How does a small helical protein grip a surface made largely of loops? This site, on a Nudix hydrolase domain-containing protein from Candidatus Cloacimonadota, mixes charged side chains, nonpolar patches and exposed backbone. Any polar group that a binder covers gives up water and needs a new partner.

The target sequence: MKLIYCPQCGTKLVVRKEFVYENPVPVVAGVTFDSRGRILLIRRGIEPAKGLWALPSGFMEMDESPAVSIVREMKEETGLECDVENLIGVYHQKGWRYKSIIVLGYHLKTVGGKIVAGDDAVDVRYFAYDDLPEIPFTSHRHIIEDICYRKNERRDKKN

The starting minibinder, 63 residues long: SRIDVEAMTTAELKALNKRVIPQLWPLTDKGMGGLDPAEQREYDRLMALVERILAELARQAAQ

Structure prediction before any mutation:
Amino acid sequence: MKLIYCPQCGTKLVVRKEFVYENPVPVVAGVTFDSRGRILLIRRGIEPAKGLWALPSGFMEMDESPAVSIVREMKEETGLECDVENLIGVYHQKGWRYKSIIVLGYHLKTVGGKIVAGDDAVDVRYFAYDDLPEIPFTSHRHIIEDICYRKNERRDKKN
Amino acid sequence: SRIDVEAMTTAELKALNKRVIPQLWPLTDKGMGGLDPAEQREYDRLMALVERILAELARQAAQ
Repeated sequence: MKLIYCPQCGTKLVVRKEFVYENPVPVVAGVTFDSRGRILLIRRGIEPAKGLWALPSGFMEMDESPAVSIVREMKEETGLECDVENLIGVYHQKGWRYKSIIVLGYHLKTVGGKIVAGDDAVDVRYFAYDDLPEIPFTSHRHIIEDICYRKNERRDKKN
Repeated sequence: SRIDVEAMTTAELKALNKRVIPQLWPLTDKGMGGLDPAEQREYDRLMALVERILAELARQAAQ
């Protein structure tokens, strides 16, 4: 930053160089269970991994909190109305040429709506944990593993 | 060198899919537009294989 002064009044004049911060792109993903403990997945209609099953997910909008973002994404992709129960974790995906993705995984409680595949999802289904399709994103796989491990720990502590 | 999925049992196909999908992870995690040409060719190859595996699993399940 170079400082320059007005020769007439002595007021500070500042030549500013703005730094453009290359931030990771934030993504939200959600896990909700049915009454049998099955996990809701969407079938992707867009690349990458088009045609494969993954968690409902999407980019955060500029003026949304992460919680608002995942509730919106759930409604858009699955038709379900959800409340956030808790954050499961935050996961990093290293992208091309230093571009990074930060995925915030949320545990959600379904409180309404009907399943209707929408937006970039072409199908929506519940899967039993022991019969999950192969998940094509490491962050989604870790989110599922972490919430399922955490639930087992809580049950073990109660017993 | 092409894998013959029609010659595989259901169990072999499921096991193959479990080995192939992790090879996709470094590619799918980068997102669209994040792959160089060699990575794009590998992504296309692996996705084509996964599609063949899943189609054959579906065909066997219908029998």

All structures and binding outcomes here are computed predictions, not measurements. Each round makes one or two swaps in the parent, the best binder so far.

## Round 1: T28I and L35Q

T28, in binder helix 1, hydrogen-bonds to the backbone of target P136 and rests against P136 and F137. Binder loop residue L35 grazes target W96. Is T28I with L35Q predicted to strengthen or weaken binding?

It is predicted to weaken it, and no reliable bound arrangement emerges. Isoleucine lacks threonine's hydroxyl, a plausible cost, though L35Q may also contribute.

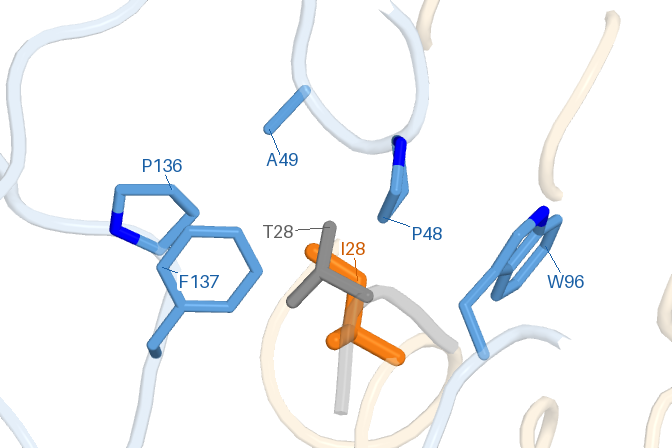
T28I near target P136 and F137, with the old side chain gray, the new one orange and target residues blue. These views use one predicted model apiece and draw its polar contacts as dashes; the text follows the consensus of the predictions, so the two can differ.

## Round 2: D29Y

D29, in binder helix 1, lies against target Q93 and T138. It hydrogen-bonds to T138's side chain and backbone, and through its own backbone to Q93. Evaluate D29Y: better binder, worse binder, or equivalent?

A far worse binder is predicted, with no dependable placement. A bulky ring probably cannot reproduce the compact carboxylate's bonds.

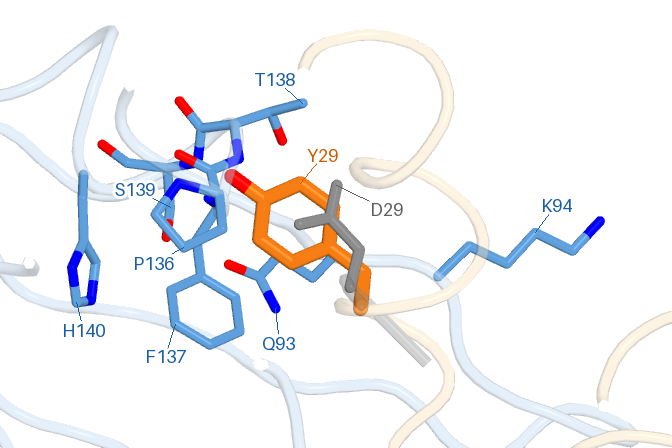
D29Y, overlaid on the parent's pose, near target Q93 and T138.

## Round 3: D29S

D29S puts a small polar group in place of the same aspartate, beside target Q93 and T138. Does it show enhanced predicted affinity over the parent?

No, diminished, and the docking is uncertain. Avoiding bulk is apparently insufficient: serine may lack the reach or charge to engage target T138.

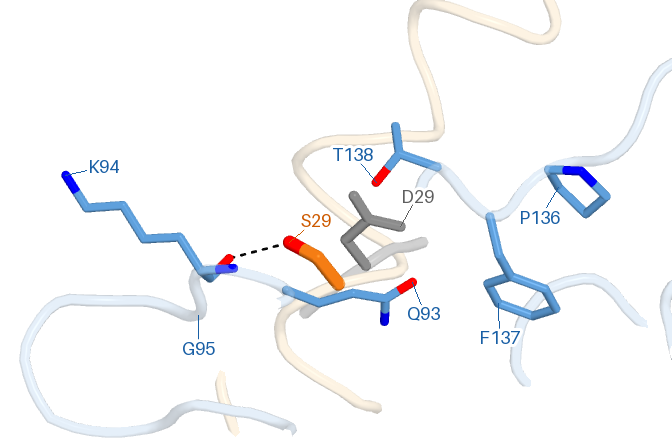
D29S near target Q93 and T138.

## Round 4: G34M and Y43F

Binder loop residue G34 brushes target W96. Y43, in binder helix 2, leans on target E47 and hydrogen-bonds to it and to the A49 backbone. Should G34M with Y43F strengthen or weaken binding?

It is predicted to weaken it greatly, leaving no trustworthy complex. Losing tyrosine's hydroxyl could be responsible, as could losing glycine's flexibility.

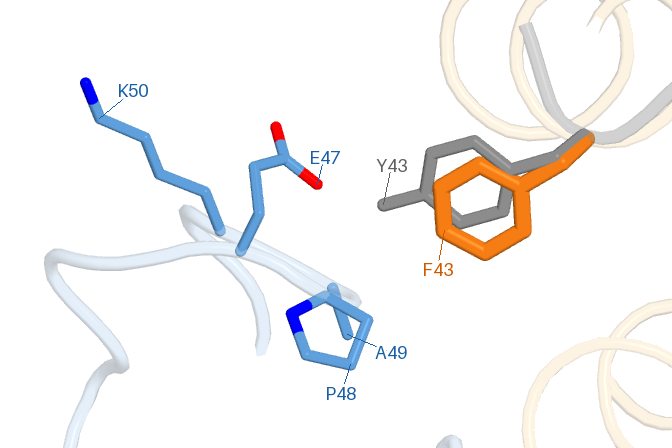
Y43F, overlaid on the parent's pose, near target E47 and A49.

## Round 5: D29S and V50L

Binder D29 bonds to target Q93 and T138, while V50, in binder helix 2, just reaches target L52. Is D29S with V50L better, worse or equivalent?

Predicted binding is far worse, with no settled pose. The drop exceeds that of D29S alone, suggesting that the larger leucine adds a penalty.

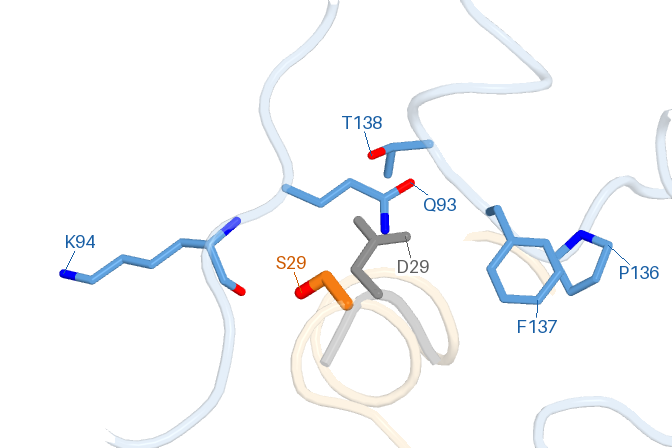
D29S, overlaid on the parent's pose, near target Q93 and T138.

## Round 6: G33T

G33, at the end of binder helix 1, hardly meets target W96. Does G33T enhance predicted affinity?

Yes, and this variant becomes the parent. The threonine hydrogen-bonds to the backbone of target W96 and nestles against G95, K99 and I101. It probably fills vacant space, its hydroxyl and methyl suiting a partly polar, partly greasy surface.

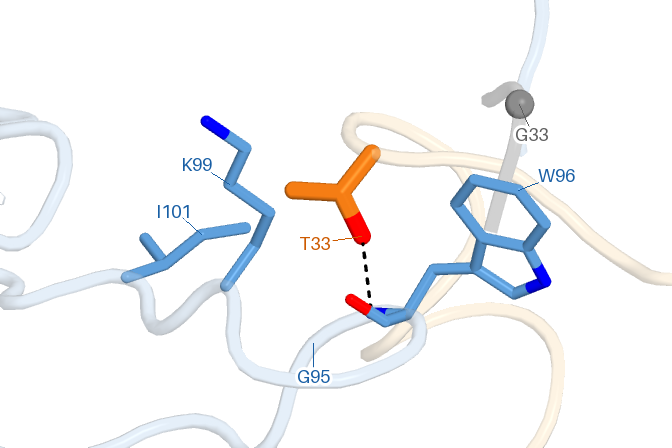
G33T near target G95, W96, K99 and I101, with the old binder overlaid on the new pose.

## Round 7: W25Q

W25, in binder helix 1, hydrogen-bonds to the backbone of target I135 and covers P136, T138 and R141. Is W25Q expected to strengthen or weaken binding?

It is expected to weaken it. Glutamine keeps the hydrogen bond and the contact with target P136 but loses T138 and R141, so the broad indole surface seems useful here.

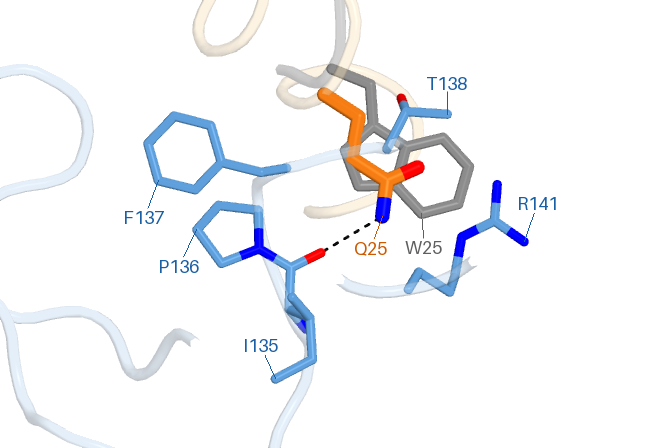
W25Q near target I135, P136, T138 and R141.

## Round 8: D29N and M47V

Binder D29 bonds to target Q93 and T138, and M47, in binder helix 2, lies on target A49 and L52. Evaluate D29N with M47V: better, worse or equivalent?

The prediction is far worse, with no reliable placement. Asparagine keeps aspartate's shape without its charge, and valine lacks methionine's reach. Either could matter.

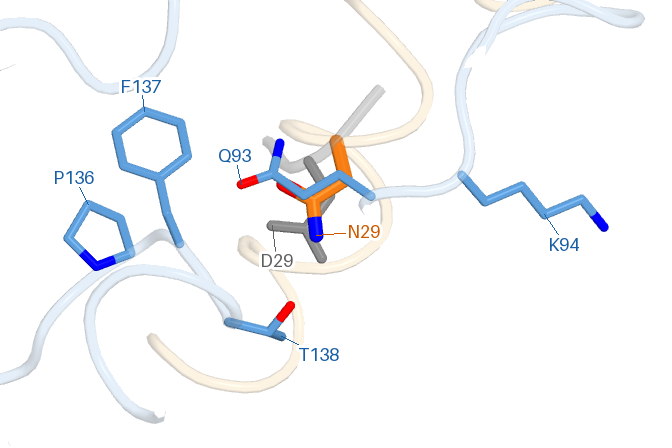
D29N, overlaid on the parent's pose, near target Q93 and T138.

## Round 9: I21F and D36E

I21, in binder helix 1, contacts target E134, and binder loop residue D36 skims target W96. Does I21F with D36E enhance computed affinity?

Yes, and both swaps carry forward. F21 spreads across target L52, E134, I135 and P136, while E36 hydrogen-bonds to target W96. Binder M32 also gains contact with target F137. Both new side chains plausibly benefit from extra reach, but their shares cannot be separated.

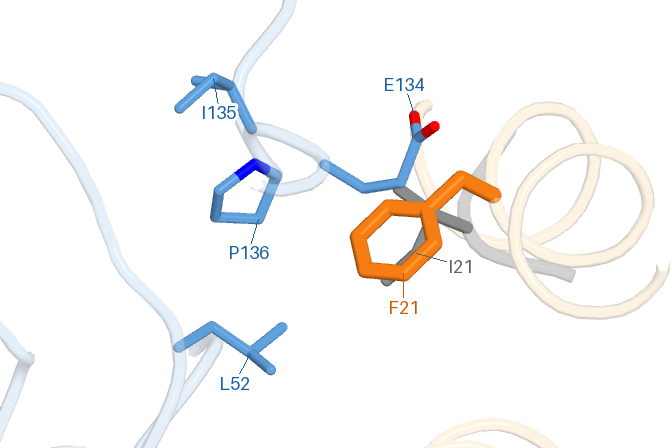
I21F near target L52, E134, I135 and P136.

## Round 10: T33L and E36F

Binder T33 bonds to the backbone of target W96 and touches K99 and I101. Binder E36 also bonds to that tryptophan. Should T33L with E36F strengthen or weaken binding?

It is predicted to weaken it. L33 meets target K99, S100 and I101, and F36 meets target W96, but both hydrogen bonds vanish. Binder F21 and W25 lose some packing too. Nonpolar contact seems a poor substitute for these bonds.

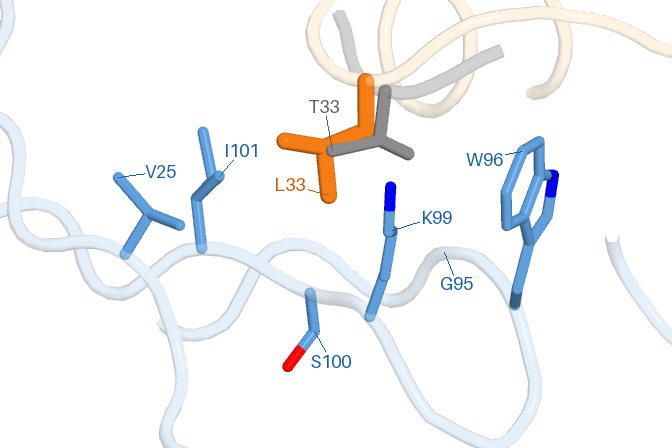
T33L near target W96, K99, S100 and I101.

## Round 11: D29S

In the current parent, D29 still bonds to target Q93 and T138. Does D29S now make a better, worse or equivalent binder?

A far worse one is predicted. Serine touches target Q93 but loses the hydrogen bonds and all contact with T138, supporting the idea that aspartate is an anchor.

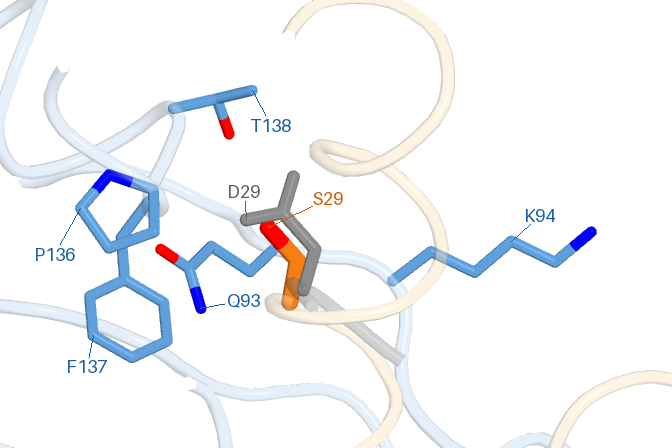
D29S near target Q93 and T138.

## Round 12: F21Y and Y43I

Binder F21 covers target L52 and E134 through P136. Binder Y43 bonds to target E47 and A49 and touches P48. Does F21Y with Y43I enhance modelled affinity?

No, it is greatly diminished, and the docking is uncertain. Isoleucine cannot supply tyrosine's hydrogen bonds, a likely cost, although F21Y may share the blame.

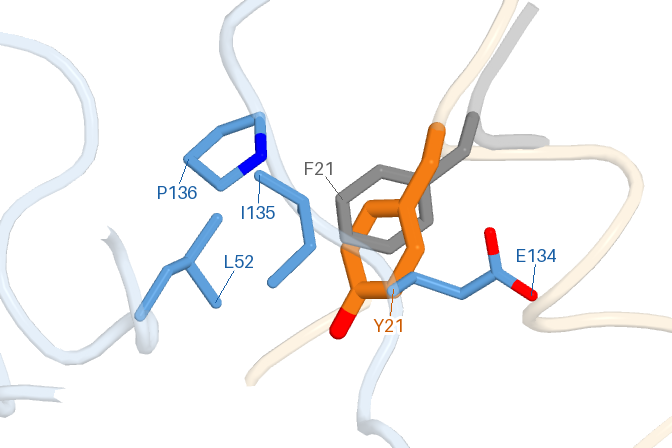
F21Y, overlaid on the parent's pose, near target L52 and E134.

## Round 13: Y43V

Y43V alone replaces the binder tyrosine facing target E47, P48 and A49. Is it predicted to strengthen or weaken binding?

It is predicted to weaken it sharply, with no credible pose. Valine has neither ring nor hydroxyl, so it probably leaves this target loop unheld.

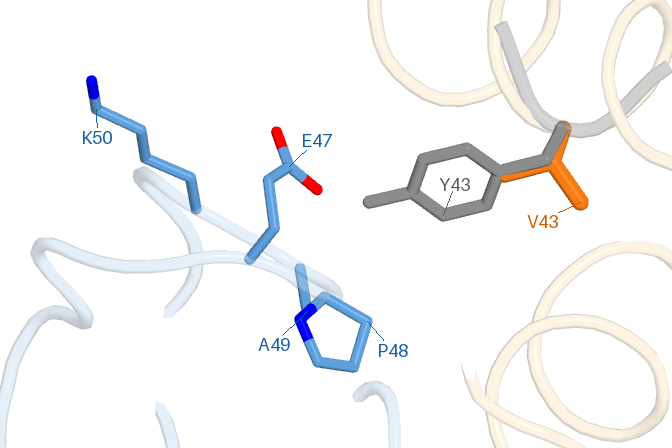
Y43V, overlaid on the parent's pose, near target E47, P48 and A49.

## Round 14: W25Q and E51H

Binder W25 still bonds to target I135 and covers P136, T138 and R141. E51, in binder helix 2, has no lasting target contact. Evaluate W25Q with E51H: better, worse or equivalent?

A better binder is predicted, and it becomes the parent. Q25 retains target I135 and P136, while H51 hydrogen-bonds to the backbone of target K50. Since W25Q alone hurts an earlier parent, histidine may supply the gain, but it is not tested alone.

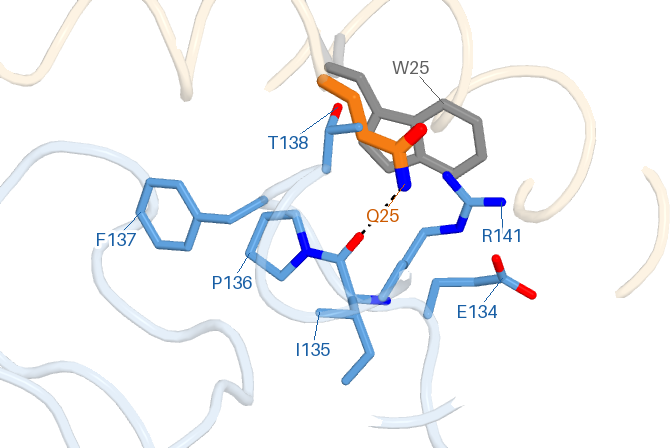
W25Q near target I135, P136, T138 and R141.

## Round 15: F21Y and L54V

Binder F21 sits on target L52 and E134 through P136, and L54, in binder helix 2, grazes target L52. Does F21Y with L54V enhance predicted affinity?

No, it is diminished. Y21 keeps the same neighbours, V54 makes no stable contact, and binder T28 gains target A49. These contacts do not clearly explain the loss, though burying an unpaired hydroxyl could be costly.

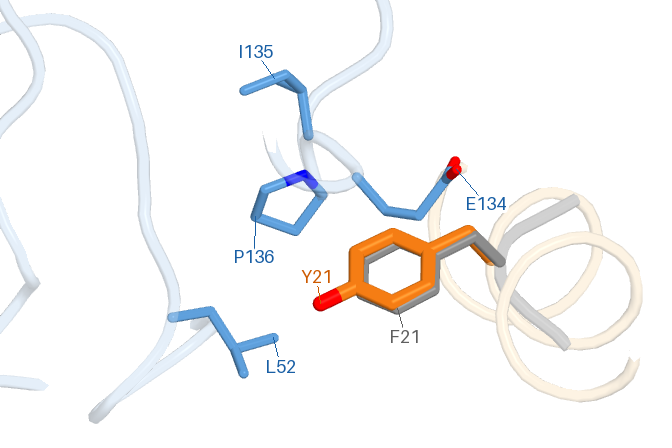
F21Y near target L52, E134, I135 and P136.

## Round 16: V50W

Binder V50 only brushes target L52. Should V50W strengthen or weaken binding?

It is predicted to weaken it greatly. Tryptophan does press against target L52. Binder D29 gains target F137 and binder T33 gains target G95, while binder T28 loses F137. The contacts hardly explain so large a drop, but extra bulk may disturb how the helices sit, consistent with round 5.

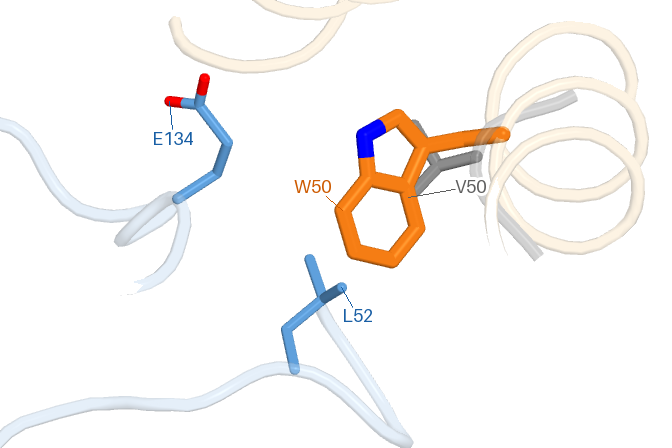
V50W near target L52 and E134.

## What this target wants

The best design comes from round 14. It carries I21F, W25Q, G33T, D36E and E51H, has a confidently modelled interface, and is predicted to bind far better than the start.

Its sequence: SRIDVEAMTTAELKALNKRVFPQLQPLTDKGMTGLEPAEQREYDRLMALVHRILAELARQAAQ

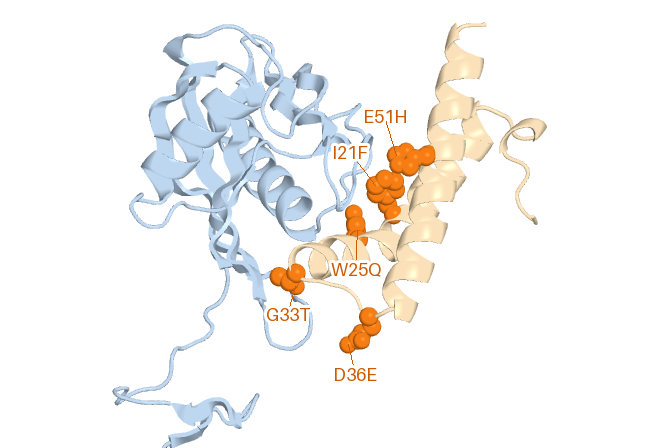
The final complex, target pale blue and binder pale orange, with side chains that differ from the start as orange spheres.

The predictions favor side chains that hydrogen-bond to the target's exposed backbone. The best supported are binder aspartate 29 against target T138, tyrosine 43 against target E47 and A49, and threonine 33 against target W96. Binder T28, H51 and either tryptophan or glutamine at 25 follow the same pattern, though glutamine is favored only alongside H51.

Around these bonds, the favored design places nonpolar F21 and M47 by target L52, and M32 among target P48, F59, I101 and F137. Binder E36 bonds to target W96 and forms a salt bridge with R97.

The predictions argue against replacing binder D29 or Y43 and against enlarging V50. Less directly, since the swaps come in pairs, they also disfavor a hydroxyl at 21 and purely nonpolar side chains at 28, 33 and 36.